The target was eukaryotic translation initiation factor eIF1 from Neoptera: MSIQNLNTFDPFADAIKGSDDDVQDGLVHIRIQQRNGRKTLTTVQGLSSEYDLKKIVRACKKEFACNGTVIEHPEYGEVLQLQGDQRENICQWLTKSGLAKPDQLKVHGF

The starting binder was a nanobody (VHH), numbered sequentially along its chain: QVQLQESGGGLVQPGGSLRLSCAASGFSVSGNNMSWVRQAPGEGREWVSSIISIIDMPYYADSVKGRFTIARDNVKNTLYLLMDSLKSDDTAVYYCARSKYGRGGGYSSWGQGTQVTVSS

Co-folded model of the target and the binder:
């Protein structure tokens, strides 16, 4: 808790107690998988555990017009899985929606 | 022109309830992440609650969980904060803000604030 009582208005300050500006975020890993010349899959791993991944996948399916689901990974826990190469779409969507910061995103593979 | 105007503050007894409103113009609340932020006398600003627009998910600071509810009316283009079981520690000026991130932050527009006073 800040003990300062002098900063009563600073409309340009981004650091507000308890907001995402004050939270240290981990990386969000976006990966692509191809299966023997078959459909490509995009996975998203590392989104905050506070977010409801089922709602996120539902929104992605609607926005990208693709299939998707939440899967359990033995090492990473819940992972978002989308059909197709959705790397560009999911990076743009996550940053625009505020679900991830641009500097959190790491895109793997080709 | 983006504008946010809060209303609904006032004096209330401990245990009482209030509903704050934030009328928005120049943008749609349904298309933007929105937050409530408060500032108690002599304190810095504190994030209270946010709603993530695209997945329609509310988030709350631990200090208000179970007592406050954030809501929006897309037809009236208005954000609400329903406050129950109010305590003296909730006394503050409450600001509505357009925010970028899921639990607030990246604030781009602010209202003028509405005073909430919880006094026994």
């Amino acid at each position: 808790m800040s003990i300062q009582n002098l900063n009563t208005f600073d409309p340009f300050a981004d650091a507000i107690k308890g907001s995402d500006d004050d939270v240290q975020d981990g990386l969000v890993h976006i990966r692509i998988q191809q299966r023997n010349g078959r459909k490509t899959l995009t996975t998203v791993q590392g989104l905050s555990s506070e977010y409801d991944l089922k709602k996120i996948v539902r929104a992605c399916k609607k926005e990208f017009a693709c299939n998707g689901t939440v899967i359990e990974h033995p090492e990473y826990g819940e992972v978002l899985q989308l059909q197709g190469d959705q790397r560009e779409n999911i990076c743009q969507w996550l940053t625009k929606s505020g679900l991830a910061k641009p500097d959190q995103l790491k895109v793997h593979g080709f | 022109q983006v504008q946010l105007q809060e209303s609904g503050g006032g004096l209330v007894q401990p245990g009482g309830s209030l509903r704050l409103s934030c009328a928005a113009s120049g943008f749609s609340v349904s298309g933007n992440n929105m937050s409530w932020v408060r500032q108690a006398p002599g304190e810095g600003r504190e994030w209270v609650s946010s709603i993530i627009s695209i997945i329609d998910m509310p988030y709350y600071a631990d200090s208000v969980k179970g007592r406050f509810t954030i809501a929006r009316d897309n037809v009236k283009n208005t954000l609400y904060l329903l406050m129950d079981s109010l305590k003296s520690d909730d006394t503050a000026v409450y600001y509505c803000a357009r925010s970028k991130y899921g639990r607030g932050g990246g604030y781009s527009s602010w209202g003028q604030g509405t005073q909430v006073t919880v006094s026994s």

All structures and binding effects here were computed rather than measured, so each should be read as a prediction.

## Trial 1: R103G and G104S

With R103G and G104S in CDR3, the binder's predicted affinity fell far below that of the starting design, which remained the incumbent. R103 had formed salt bridges with target D20 and E50, hydrogen-bonded to D20 through its backbone and rested against target V23. G104 had only grazed the target. The variant could not be placed reliably, but losing a positive charge between two acidic residues was a plausible cause.

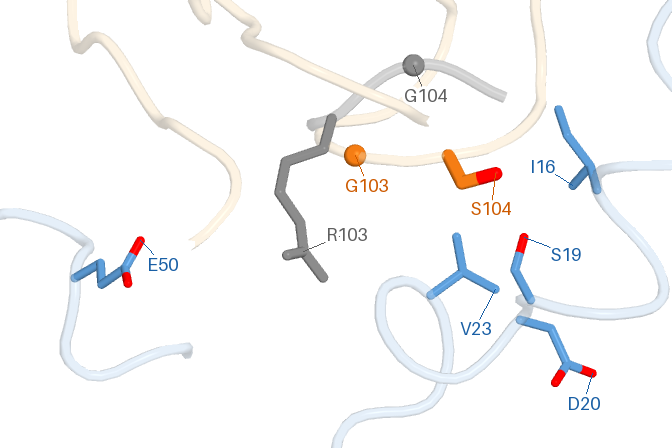
R103G and G104S, with old side chains in gray, new ones in orange, and target I16, S19, D20, V23 and E50 in blue. Throughout, dashed lines are the polar contacts of just the one model drawn; the description keeps to bonds found in a majority of the models.

## Trial 2: Y101T and G102I

The verdict on Y101T and G102I in CDR3 was a predicted loss. Y101 had lain against target D20 and K101, while the G102 backbone had hydrogen-bonded to target D20 and G98. No dependable binding mode emerged. Two adjacent beta-branched residues may have hindered the loop shape behind those contacts.

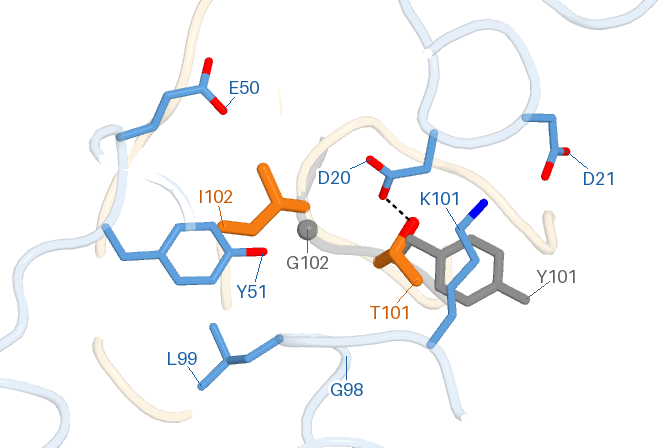
Y101T and G102I beside target D20, E50, Y51, G98 and K101.

## Trial 3: G106A and Y107N

With G106A and Y107N in CDR3, the binder ranked alongside the incumbent in predicted binding, and neither mutation was kept. A106 preserved a backbone hydrogen bond to target D21 and added contact with target F12, whereas N107 lost the tyrosine's packing against target I16. CDR2 contacts also rearranged. The gains and losses may have roughly cancelled.

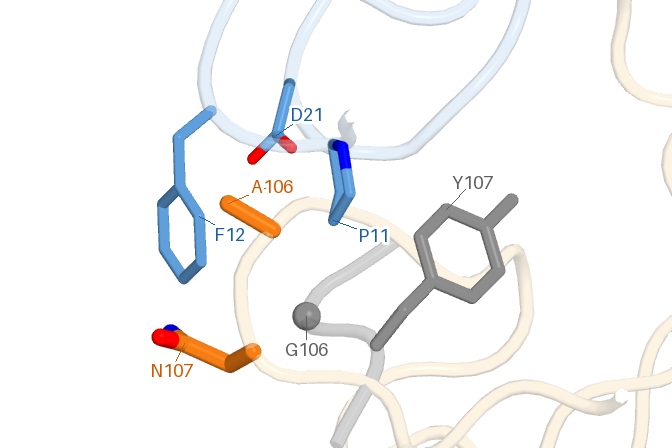
G106A and Y107N near target P11, F12 and D21, with the old binder laid onto the new pose.

## Trial 4: G102R

What G102R did was boost predicted binding, and the variant became the incumbent. This CDR3 glycine had offered backbone hydrogen bonds to target D20 and G98. Arginine instead formed salt bridges with target D25 and E50, hydrogen-bonded to S48 and lay against E50 and Y51. The binder shifted, and its framework W47 lost contact with target K17, G18 and S19. Placing a long cationic side chain in an acidic patch apparently outweighed that cost.

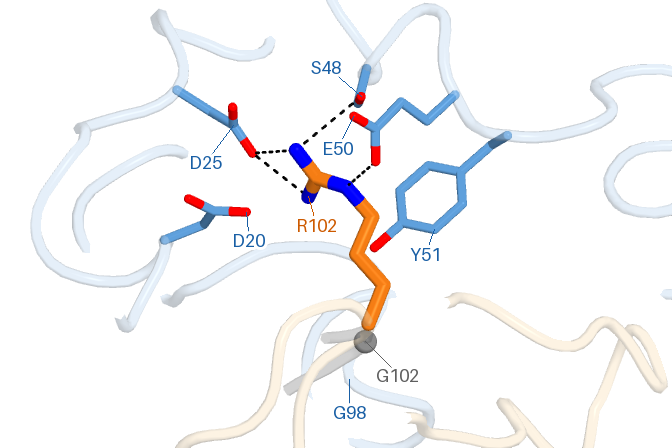
G102R among target D20, D25, S48, E50, Y51 and G98.

## Trial 5: K100L

Modelling K100L in CDR3 suggested poorer binding. The lysine had hydrogen-bonded to the backbone of target T95 and K96, near the end of a helix, and touched G98. Leucine only brushed target S97 and G98, and the pose moved, giving binder G104 a backbone hydrogen bond to target K101. The helix end probably suited a hydrogen-bond donor better than a hydrocarbon side chain.

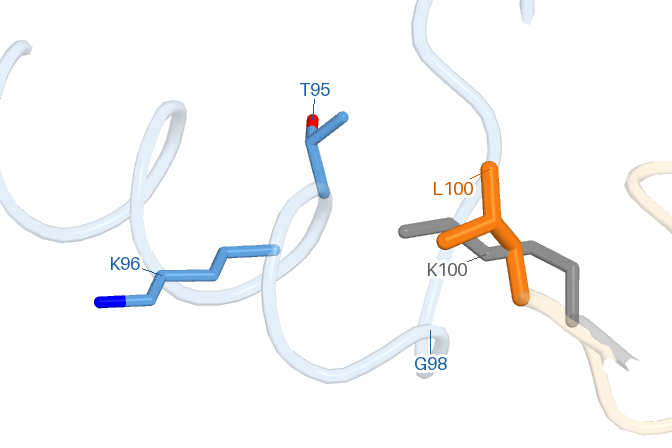
K100L next to target T95, K96 and G98.

## Trial 6: G105W and S109D

Versus the incumbent, the CDR3 pair G105W and S109D was predicted to bind worse. G105 had skimmed target D21, whereas W105 leaned on target K101. D109 lost the serine's faint contact with target N7. The binder moved, gaining framework contacts with target K17 but losing the Y59 hydrogen bond to target E50 and the R102 salt bridge to target D25. Accommodating the bulky indole may have disturbed those polar contacts, though its effect was not isolated.

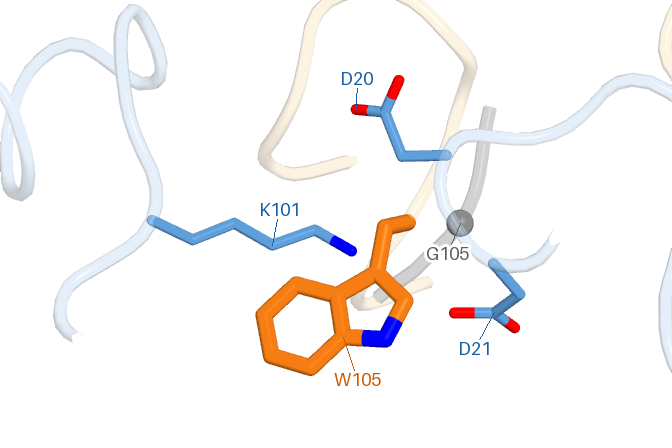
G105W with target D20, D21 and K101.

## Trial 7: K100D and Y101L

With K100D and Y101L in CDR3, predicted affinity dropped sharply, and the complex could not be modelled with confidence. Aspartate could not donate the lysine's hydrogen bonds to target T95 and K96, and its negative charge probably suited their backbone carbonyls poorly. Leucine also removed the aromatic ring that had rested on target G98 and K101.

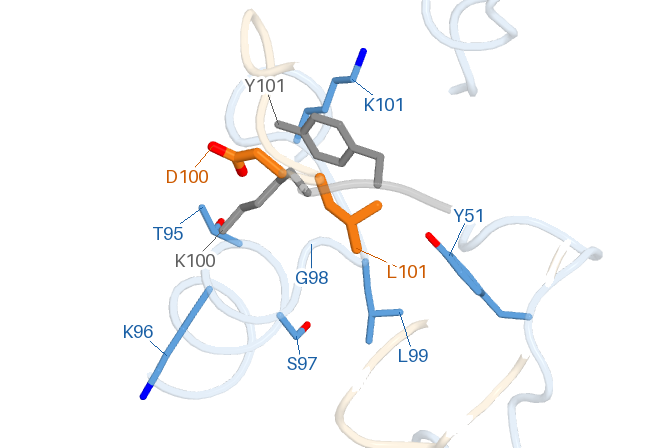
K100D and Y101L near target T95, K96, G98 and K101, with the variant laid onto the earlier design's pose.

## Trial 8: K100D and R103P

For K100D and R103P in CDR3, the computed verdict was a large loss, with no trustworthy pose. K100 had bonded to the target's helix end, while R103 had touched target D20 and paired with E50. Both positive charges disappeared, and proline also restricted the backbone. Either mutation could have unsettled the loop.

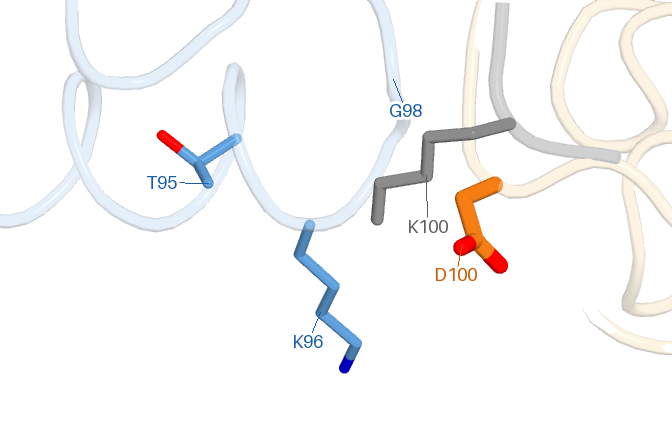
K100D near target T95, K96 and G98, with the variant laid onto the earlier design's pose.

## Trial 9: I54V and S109D

With I54V in CDR2 and S109D in CDR3, the binder ranked far above the incumbent in predicted binding, and both were carried forward. V54 kept the isoleucine's contacts with target W93 and S97 and added L99, while binder W47 regained target K17 and G18. D109 made no lasting contact, where serine had grazed target N7. The smaller valine may have seated better in this largely hydrophobic patch, but neither mutation was tested alone.

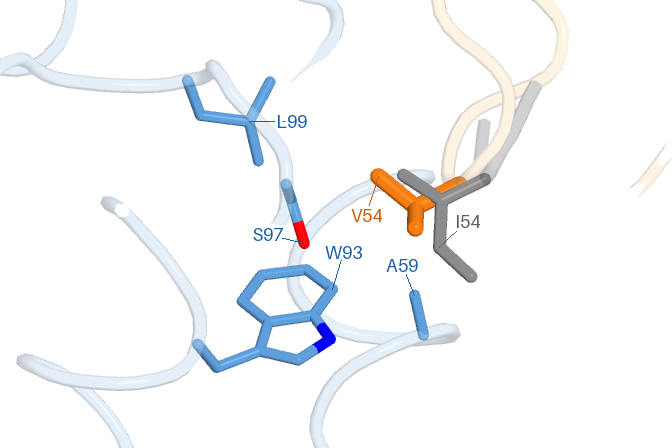
I54V beside target A59, W93, S97 and L99.

## Trial 10: K100Q and G104S

The effect of K100Q and G104S in CDR3 was to reduce predicted binding. Q100 kept the hydrogen bonds to target T95 and K96 but lost contact with G98. S104 gained a hydrogen bond to target K101, where glycine had merely brushed target S19. The lysine's charge or packing may have mattered beyond its hydrogen bonds, or the loop may have needed glycine's flexibility.

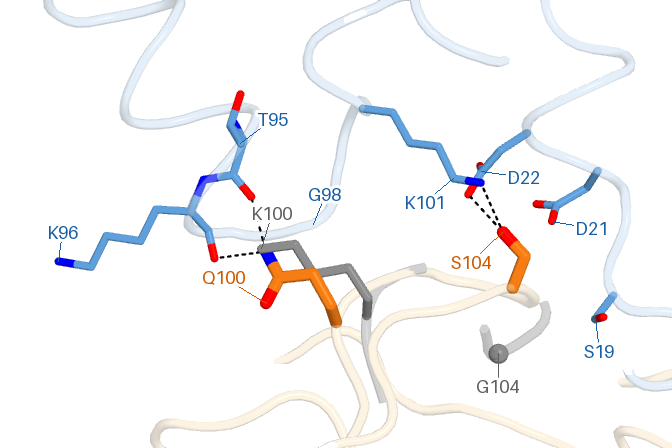
K100Q and G104S with target S19, T95, K96, G98 and K101.

## Trial 11: Y59R and Y101V

Modelling Y59R in CDR2 with Y101V in CDR3 suggested much poorer binding. Y59 had packed against target E50 and Y51 and hydrogen-bonded to the E50 backbone, but arginine offered only a salt bridge to E50. V101 touched target K96 in place of G98 and K101. The pose shifted, and binder K100 lost its hydrogen bonds. A new charge pair apparently could not make up for the two aromatic rings.

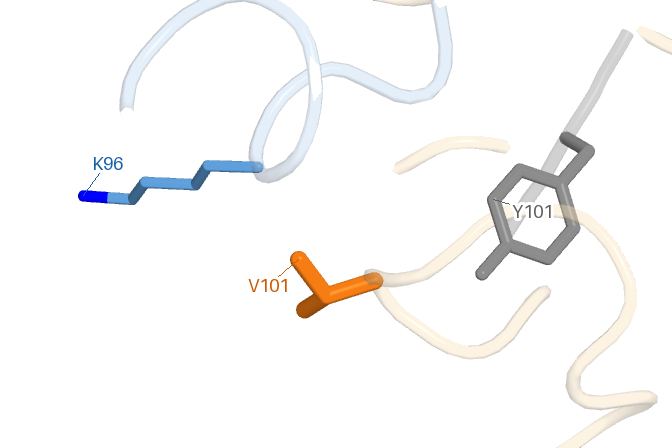
Y101V beside target K96, with the old binder laid onto the new pose.

## Trial 12: N33L and R102Q

Compared with the incumbent, the variant with N33L in CDR1 and R102Q in CDR3 was predicted to bind far worse, and its placement was uncertain. Leucine could not reproduce the N33 hydrogen bond to the backbone of target S97. R102 had engaged target S48, E50 and Y51, and glutamine lacked the charge for the E50 salt bridge. Both losses may have contributed.

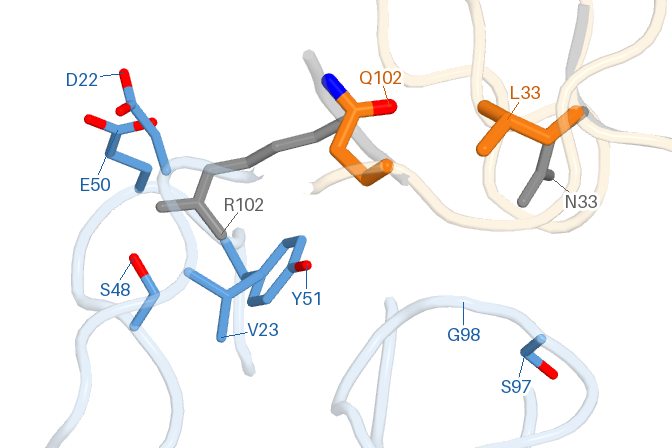
N33L and R102Q near target S48, E50, Y51 and S97, with the variant laid onto the earlier design's pose.

## Trial 13: I52Y and Y107L

With I52Y in CDR2 and Y107L in CDR3, computed affinity fell steeply. I52 had lightly touched target S97 and L99, and Y107 had covered target I16 and S19, hydrogen-bonding to the latter. Crowding at binder position 52 and the missing hydroxyl at 107 were both possible causes, but there was no reliable structure to distinguish them.

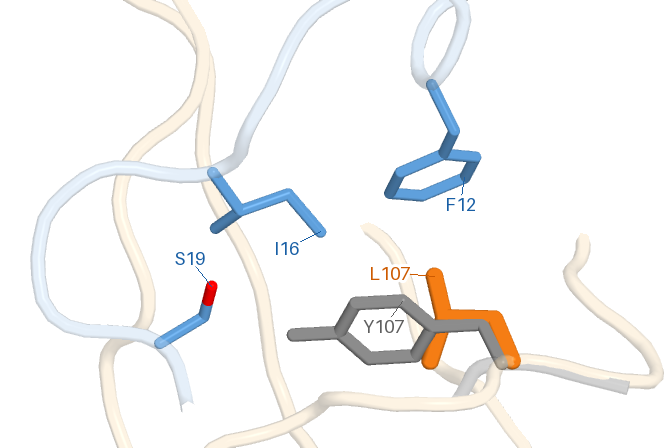
Y107L with target F12, I16 and S19.

## Trial 14: R102P

The verdict on R102P in CDR3 was a predicted loss. Proline still met target Y51 but gave up the salt bridge to E50 and the hydrogen bond to S48. Binder Y59 also lost its hydrogen bond to target E50. This single mutation suggested that nonpolar contact alone could not replace the arginine's charged tip, although proline's rigidity may also have hurt.

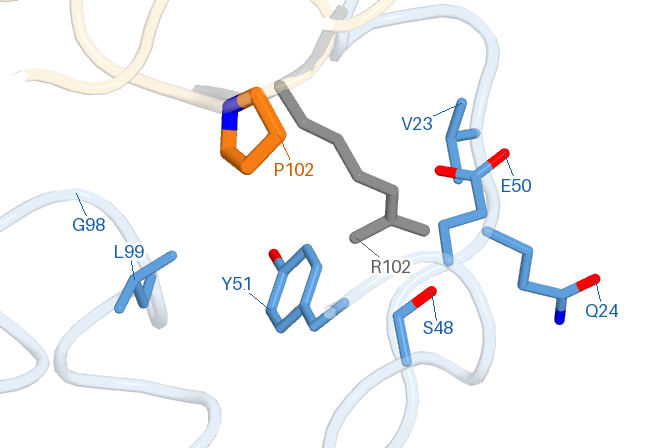
R102P beside target S48, E50, Y51 and G98.

## Trial 15: Y59V and R102N

With Y59V in CDR2 and R102N in CDR3, the binder ranked far below the incumbent in predicted binding. V59 no longer held target E50 or Y51. N102 hydrogen-bonded to target E50 and G98 and touched Y51, but formed no salt bridge. The two shorter side chains probably loosened the grip on the same target loop.

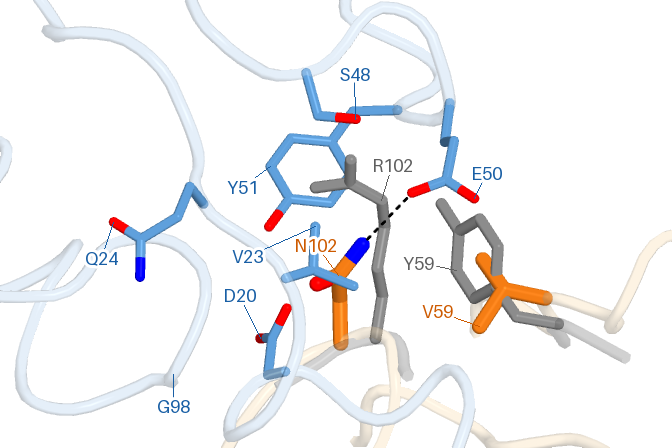
Y59V and R102N with target S48, E50, Y51 and G98.

## Trial 16: V54I and R102G

What V54I in CDR2 and R102G in CDR3 did was greatly reduce predicted binding. Both restored starting residues. I54 lost contact with target L99, and G102 traded the arginine's contacts with target S48, E50 and Y51 for backbone hydrogen bonds to D20 and G98. Renewed packing by binder I52 apparently did not compensate, in agreement with trials 4 and 9.

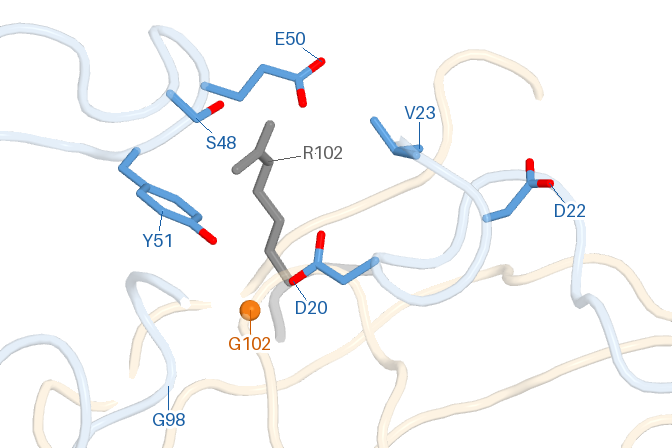
R102G among target D20, S48, E50, Y51 and G98.

## Trial 17: V54W and R103H

Modelling V54W in CDR2 with R103H in CDR3 pointed to much weaker binding and gave no convincing complex. V54 had fitted against target W93, S97 and L99, whereas R103 by then only skimmed target G18, S19 and D20. Tryptophan overfilling the valine's site seemed the likelier cause, though the histidine could not be excluded.

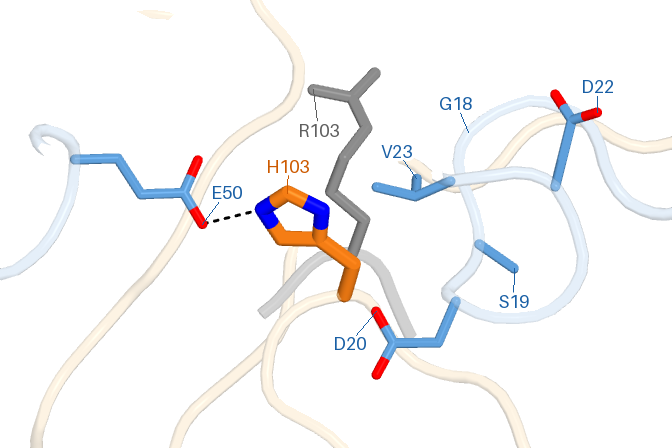
R103H near target G18, S19, D20 and E50.

## Trial 18: V29F and R103S

Versus the incumbent, V29F in CDR1 with R103S in CDR3 was predicted to bind about equally well, and the pair was not kept. Neither valine nor phenylalanine at position 29 made steady contact with the target. S103 replaced the arginine's glancing contacts with a backbone-to-backbone hydrogen bond to target D20. With binder R102 already engaging target E50, the neighbouring arginine may have been dispensable.

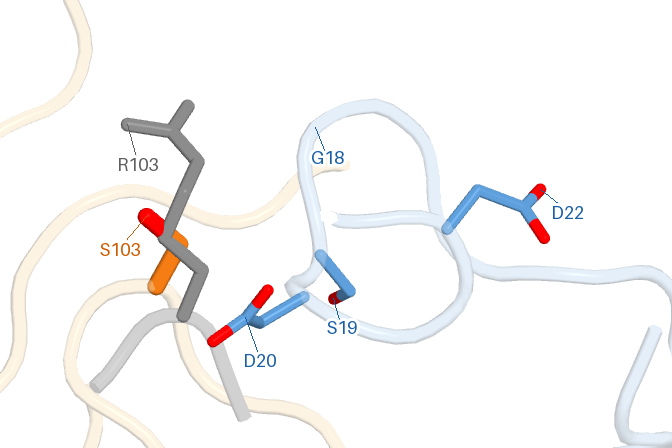
R103S beside target G18, S19, D20 and D22.

## Trial 19: M57Q and D109S

With M57Q in CDR2 and D109S in CDR3, predicted affinity rose, and the variant became the incumbent. M57 had leaned on target K55. Glutamine instead lay against target D52 and hydrogen-bonded to the backbone of E50 and D52. Binder position 109 had no steady contact either way, so matching an amide to this polar loop was the likelier explanation, though it was not tested alone.

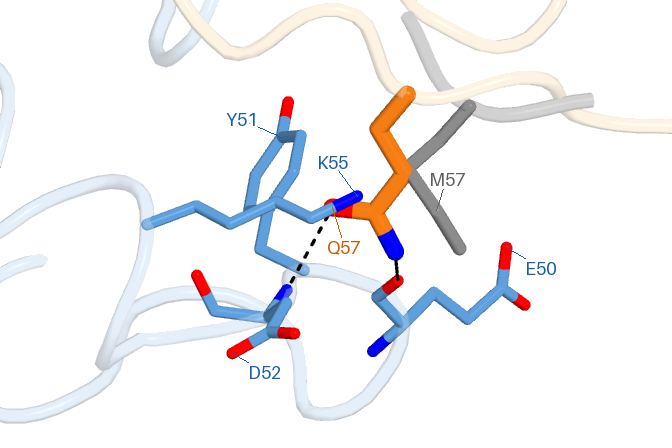
M57Q with target E50, Y51, D52 and K55.

## What the predictions favored

The best design overall carried I54V, M57Q and G102R and was predicted to bind far better than the start: QVQLQESGGGLVQPGGSLRLSCAASGFSVSGNNMSWVRQAPGEGREWVSSIISVIDQPYYADSVKGRFTIARDNVKNTLYLLMDSLKSDDTAVYYCARSKYRRGGGYSSWGQGTQVTVSS

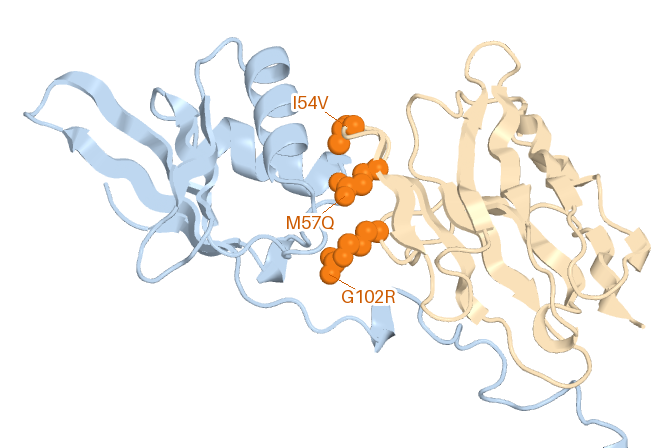
The whole final complex, with the target in pale blue, the binder in pale orange and the side chains that differ from the start as orange spheres.

The predictions favored a binder that gripped the target loop around E50 and Y51. The clearest preference was for a long, positive side chain at binder position 102, where arginine paired with target D25 and E50. Tyrosine at 59 and glutamine at 57 added packing and hydrogen bonds to that loop's backbone, although their support came from paired mutations.

Around target W93 to K101, the favored binder offered a small hydrophobic valine at 54, a hydrogen-bonding asparagine at 33, lysine at 100 and an aromatic ring at 101. Binder Y107 and the framework residues V37, R45 and W110 gathered around target I16, while binder W47 held target K17 to S19. The framework positions were never varied.

The predictions argued against replacing binder R102 or K100 and, less directly, against aspartate at 100, bulky aromatics at 52, 54 or 105, and removing the tyrosines at 59 or 101. Binder positions 29 and 109 lay outside the final interface, and 103 tolerated serine once R102 was present. New contacts were generally not favored when they cost the hold on target E50 or on the helix end.